# Tuning a nanobody against an HPt domain-containing protein

Target, an HPt domain-containing protein from Pseudomonadota (possibly one domain of it): METKPSTVPMDLPALREMLGGSDDLVGIILGKFRPEIEADISQLQVLVETDDIDAEAVRSLAHRLKGSCSNTKTLPMAEIAQALQFSMAGGDLVTAKPLVEALVTERARLEEYLSQQGY

Starting nanobody, 126 residues: EVQLVESGGGLVQPGGSLRLSCAASGFYYFSISSIHWVRRAPGKGEELVARINLLLDTTYYADSVKGRFTISADISKNTAYLQMNSLRVEDTAVYYCARGPPVPLTGPSLGPIQHWGQGTLVTVSS

The predicted pose of the binder on its target:
């Protein structure tokens, strides 16, 4: 039975445990992860603001973002990225902008949370 | 892990009403979903009864239930509902809740489904 009631943007304790309890390694990983997802989400915003959305480009980038978020225990964002990946794979362009907007909002929530945690 | 748990089924006379619930858990964004009610009558295949796209706020109803059934959701409770009024003997079936991506389907095609509930039996009989 796995009902995960947590609403935090990233499970920092789980990430720290995965990294052997090292605060230094957590800091290093986040230093790479945060600019990476910022760039990914910025690129997604560009891709969906055109009249001619490249569904495969959006899908591929969403897939990469999902992977990065899963690997860092950033599960709420991973969920949104998965929904975007799946919608694009099915050829559904109508949901692209709302889902990218959800990613932007979730990134802001994540950044606020990480700042509050001292990062 | 995502779980969908249906409730509210039972025995009711023709003309009666029931309200089915689909409680969802194991995810972070219930609103990034389509929720489907699918029924299977004894000896018959699956029929999409109703669908709600929570991202786009759109609904679909099978012709056989239009005007009698209403699909809705309470995002704060991660729960979808099927209000069934003016029930008929032919509405007797196991009713399943299903969750999939919020693709903008407009017809009776079920579309992609990621998760299924276990079903709840509705029996309409005198």

The site lay mostly on helices, where the target's hydrophobic L75, P76, I80, A83, F86, V94 and L99 mixed with its polar E79, Q82, S87, T95 and E106. Target loops added residues such as T7 and D92.

Numbering is sequential along each chain, without an antibody scheme. All swaps were in the binder's recognition loops, CDR1 to CDR3, and each candidate was compared with the working design, the best so far. Both the structures and the effects on binding were computed rather than measured, and may be mistaken.

## 1. G111S

G111S in CDR3 left predicted affinity about level. Neither this candidate nor the starting nanobody could be placed reliably on the target, and the swap was dropped.

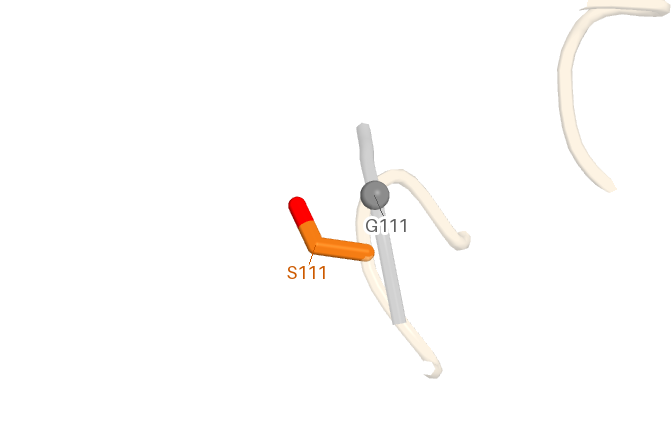
G111S, with the old side chain gray and the new orange; target residues, blue in close-ups, are too distant to appear. Each close-up shows one of several predicted models, with close polar atoms joined by dashes; the text follows the consensus of the predictions, so the two can differ.

## 2. Y29F + P102R

Predicted affinity fell with Y29F + P102R. The pair removed a hydroxyl from CDR1 and added a positive charge to CDR3, but the binding geometry stayed uncertain and their effects could not be separated.

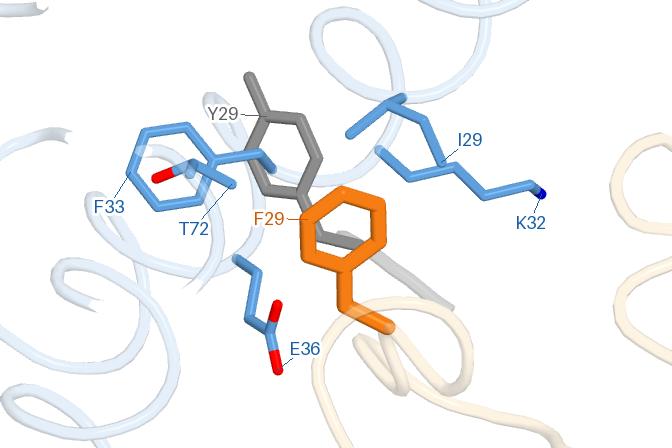
Y29F with target I29, K32, F33, E36 and T72, the old binder overlaid on the new pose.

## 3. P102Y

With P102Y, predicted affinity fell. Proline restricts the backbone, so its loss may have loosened CDR3, though there was no dependable model of the complex to check this against.

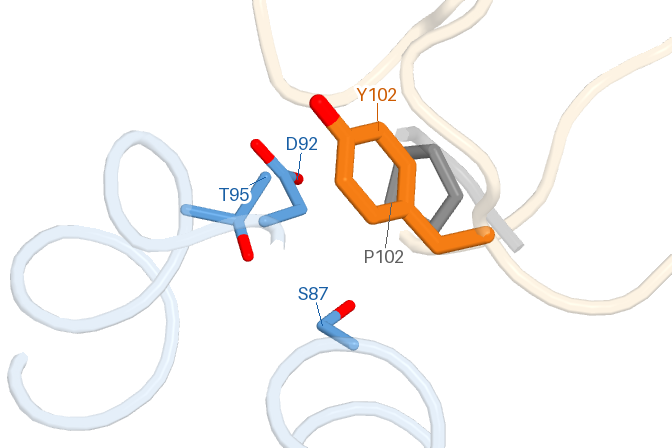
P102Y with target S87, D92 and T95.

## 4. Y29A

Y29A brought a fall in predicted affinity. This suggested a use for the large CDR1 tyrosine, but the nanobody's placement was too uncertain to identify its partners.

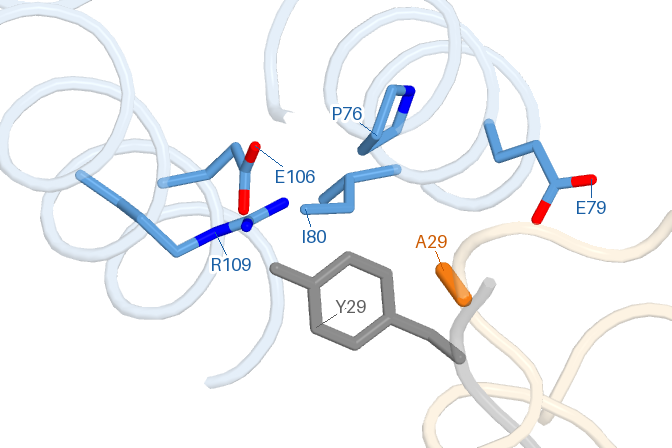
Y29A with target P76, E79, I80, E106 and R109.

## 5. L55H

After L55H in CDR2, predicted affinity fell. Histidine is more polar than leucine and may have suited the position less, although no trustworthy contacts were available. The starting nanobody remained the working design.

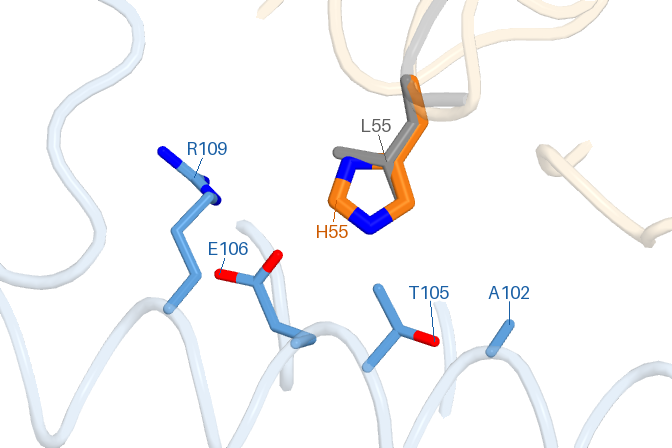
L55H with target A102, T105, E106 and R109, the old binder overlaid on the new pose.

## 6. P104A

P104A in CDR3 produced a large rise in predicted affinity and became the working design. For the first time, the complex was modelled with confidence. Binder A104 lay against target V94 and made a backbone hydrogen bond to target D92. Unlike proline, alanine has a backbone NH to donate and allows a wider range of conformations, and either feature could have helped the loop settle.

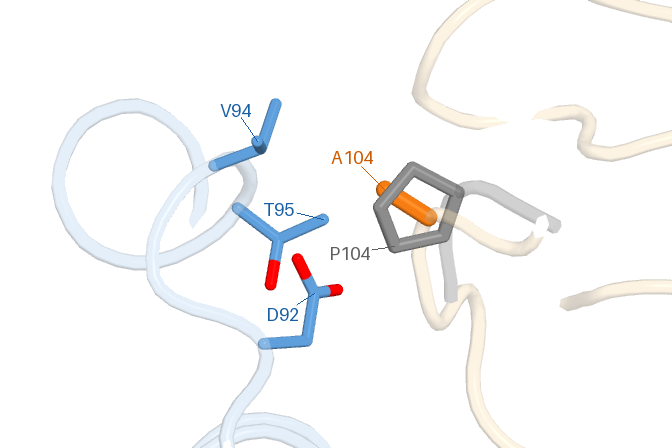
P104A with target D92, V94 and T95.

## 7. Y28D + P102G

Y28D + P102G made predicted affinity fall sharply. Binder Y28 had rested on target L75, P76 and E79, with a backbone hydrogen bond to E79, while binder P102 had only grazed target A83, D92 and T95. The candidate had no reliable placement. Aspartate may have been repelled by target E79, or glycine may have made CDR3 too flexible, but neither swap was isolated.

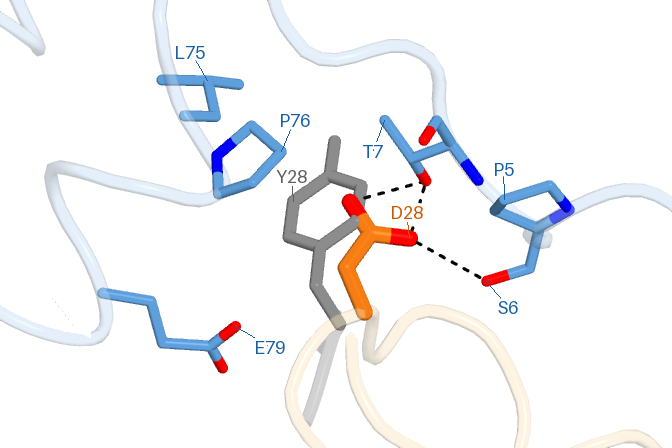
Y28D with target P5, S6, T7, L75, P76 and E79.

## 8. P101I

Predicted affinity held roughly steady with P101I in CDR3, which was not kept. Isoleucine leaned on target F86 as proline had, while binder V103 lost contact with target S87. Exchanging one aliphatic side chain for another apparently offered little.

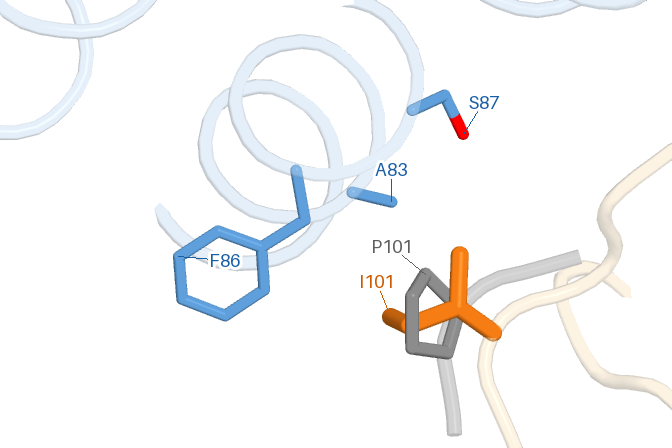
P101I with target A83, F86 and S87.

## 9. P101Y

With P101Y, predicted affinity rose, and the swap joined the working design. Tyrosine kept the contact with target F86, extended to target Q82 and A83, and hydrogen-bonded to Q82. Binder V103 lost target S87 just as it had with isoleucine, so the gain probably came from tyrosine's greater reach and its hydrogen bond.

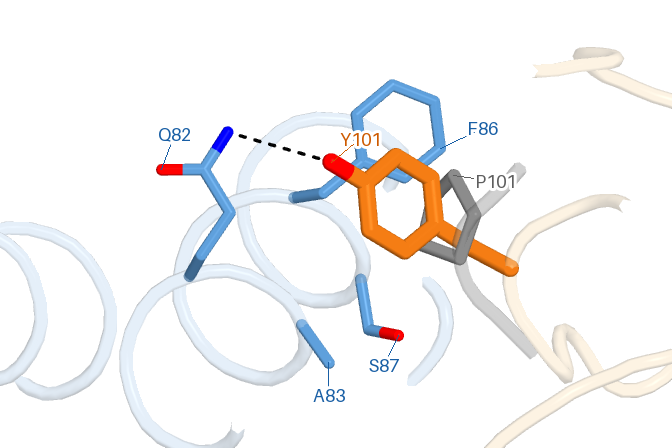
P101Y with target Q82, A83, F86 and S87.

## 10. P112W

P112W in CDR3 led to a fall in predicted affinity. Proline had sat against target F86, whereas tryptophan found no lasting contact. Proline rings often fit well against aromatic faces, and extra bulk did not reproduce that fit.

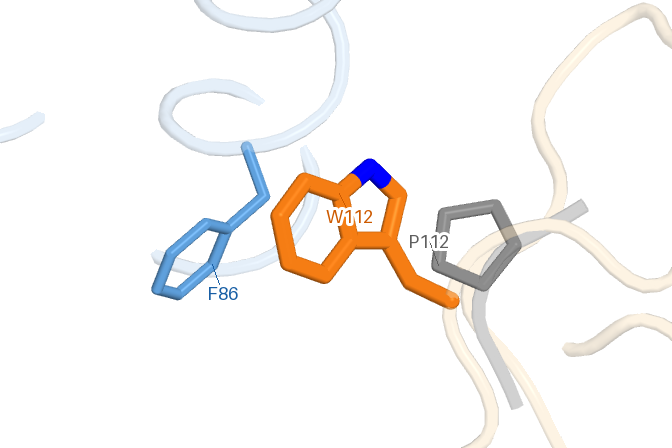
P112W with target F86.

## 11. D57G + S109G

Predicted affinity rose with D57G + S109G, and both swaps were carried forward. Neither position, in CDR2 and CDR3 respectively, touched the target consistently before or after, so the contacts did not explain the gain. Glycine might have eased loop strain, or removing a negative charge might have helped near an acidic site.

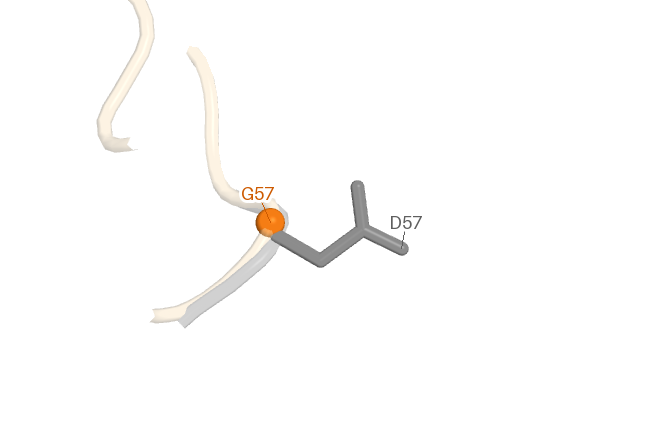
D57G, with no target residue near enough to draw.

## 12. P112L

When P112L was tried, predicted affinity fell. Leucine failed to keep proline's contact with target F86, and binder V103 lost that partner too. Since tryptophan had also fared worse here, proline's shape or backbone constraint probably mattered more than hydrophobicity alone.

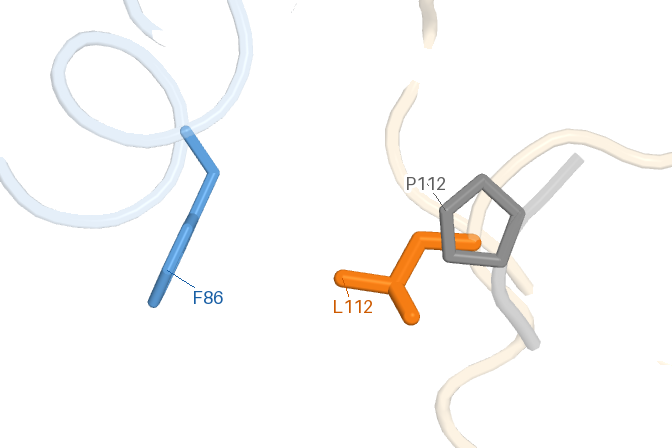
P112L with target F86.

## 13. Y28R

Y28R caused a steep fall in predicted affinity. Arginine retained tyrosine's contacts with target T7, P76 and E79, including the backbone hydrogen bond, but lost target L75. A positive charge beside a glutamate can look attractive, yet the aromatic ring seemed better suited to this partly hydrophobic patch. The lost contact may explain only part of so large a fall.

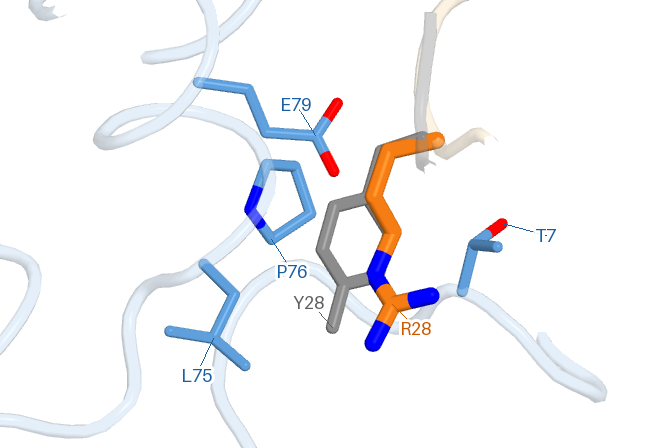
Y28R with target T7, L75, P76 and E79.

## 14. I32E + A104K

Predicted affinity fell heavily with I32E + A104K, and the complex could no longer be modelled confidently. Binder I32 in CDR1 had nestled against target I80 and L99, a setting likely to penalize a charge. Lysine might also have disturbed binder A104's fit beside target D92 and V94. Either swap, or both, could have been responsible.

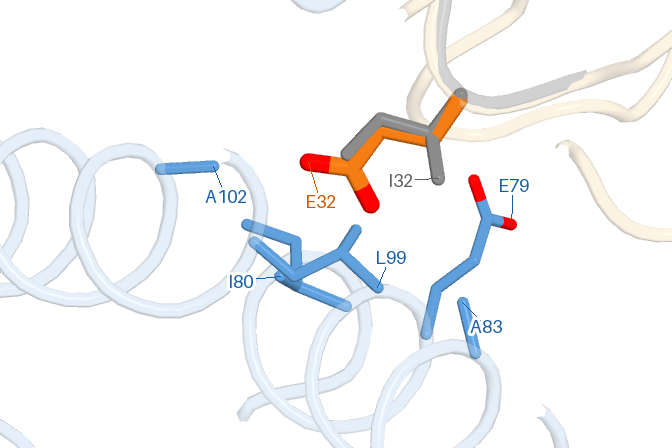
I32E with target E79, I80, A83, L99 and A102, the candidate overlaid on the earlier design's pose.

## 15. G107P

G107P made little difference to predicted affinity and was set aside. Neither residue engaged the target steadily, and this part of CDR3 appeared to tolerate a stiffer backbone.

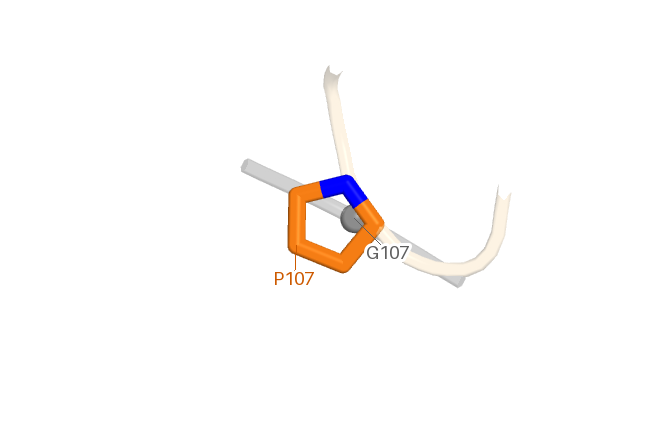
G107P, with no target residue within drawing range.

## 16. L105G + Q114E

A large fall in predicted affinity followed L105G + Q114E. Neither CDR3 position had held a stable target contact; afterwards binder G105 merely brushed target D92, and binder E114 still had none. Elsewhere, binder P102 gained a backbone hydrogen bond to target S87, but binder I32 lost target L99, and binder L55 and L56 lost target T95. The pair may therefore have shifted how the whole nanobody sat.

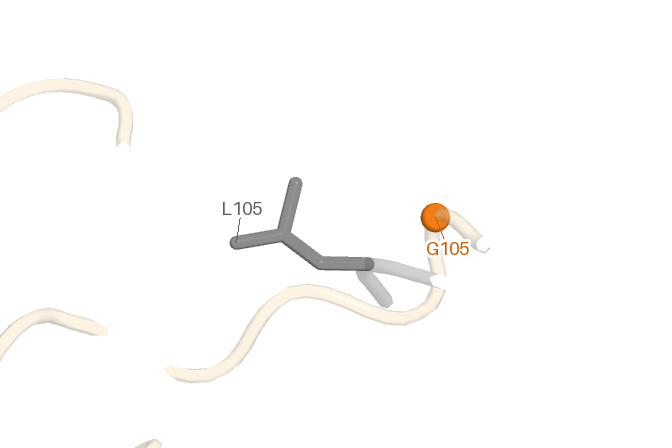
L105G, with no target residue close enough to show.

## The final design and what the target wants

The best design was candidate 11, carrying D57G + P101Y + P104A + S109G. Its predicted affinity was far above that of the start, and its interface was modelled with confidence.

Final sequence: EVQLVESGGGLVQPGGSLRLSCAASGFYYFSISSIHWVRRAPGKGEELVARINLLLGTTYYADSVKGRFTISADISKNTAYLQMNSLRVEDTAVYYCARGYPVALTGPGLGPIQHWGQGTLVTVSS

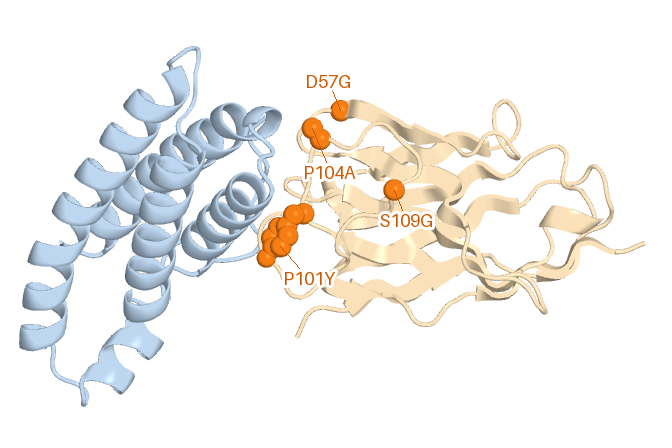
The final complex, with the target pale blue, the binder pale orange and the side chains that differ from the start as orange spheres.

In CDR1, the predictions favored tyrosines. Binder Y28 covered target T7, L75, P76 and E79, while binder Y29 met target P76 and I80 and hydrogen-bonded to target E106. Both made backbone hydrogen bonds to target E79. Aliphatic side chains filled out the interface: binder I32 on target I80 and L99, binder L55 on target T95, P98 and L99, and binder L56, never varied, on target V94 and T95.

In CDR3, the predictions favored tyrosine at 101 to reach target Q82, and proline at 112, both joining binder V103 around target F86. They also favored a small alanine at 104, its backbone bonded to target D92. Glycines at binder positions 57 and 109 helped when introduced together.

The predictions argued against charge at binder position 28, trimming Y29 to alanine, histidine at 55, and bulky replacements for P102 or P112. Charges at binder positions 32 and 104 were disfavored as a pair, as was L105G + Q114E, a reminder that residues without steady contacts may still support the interface.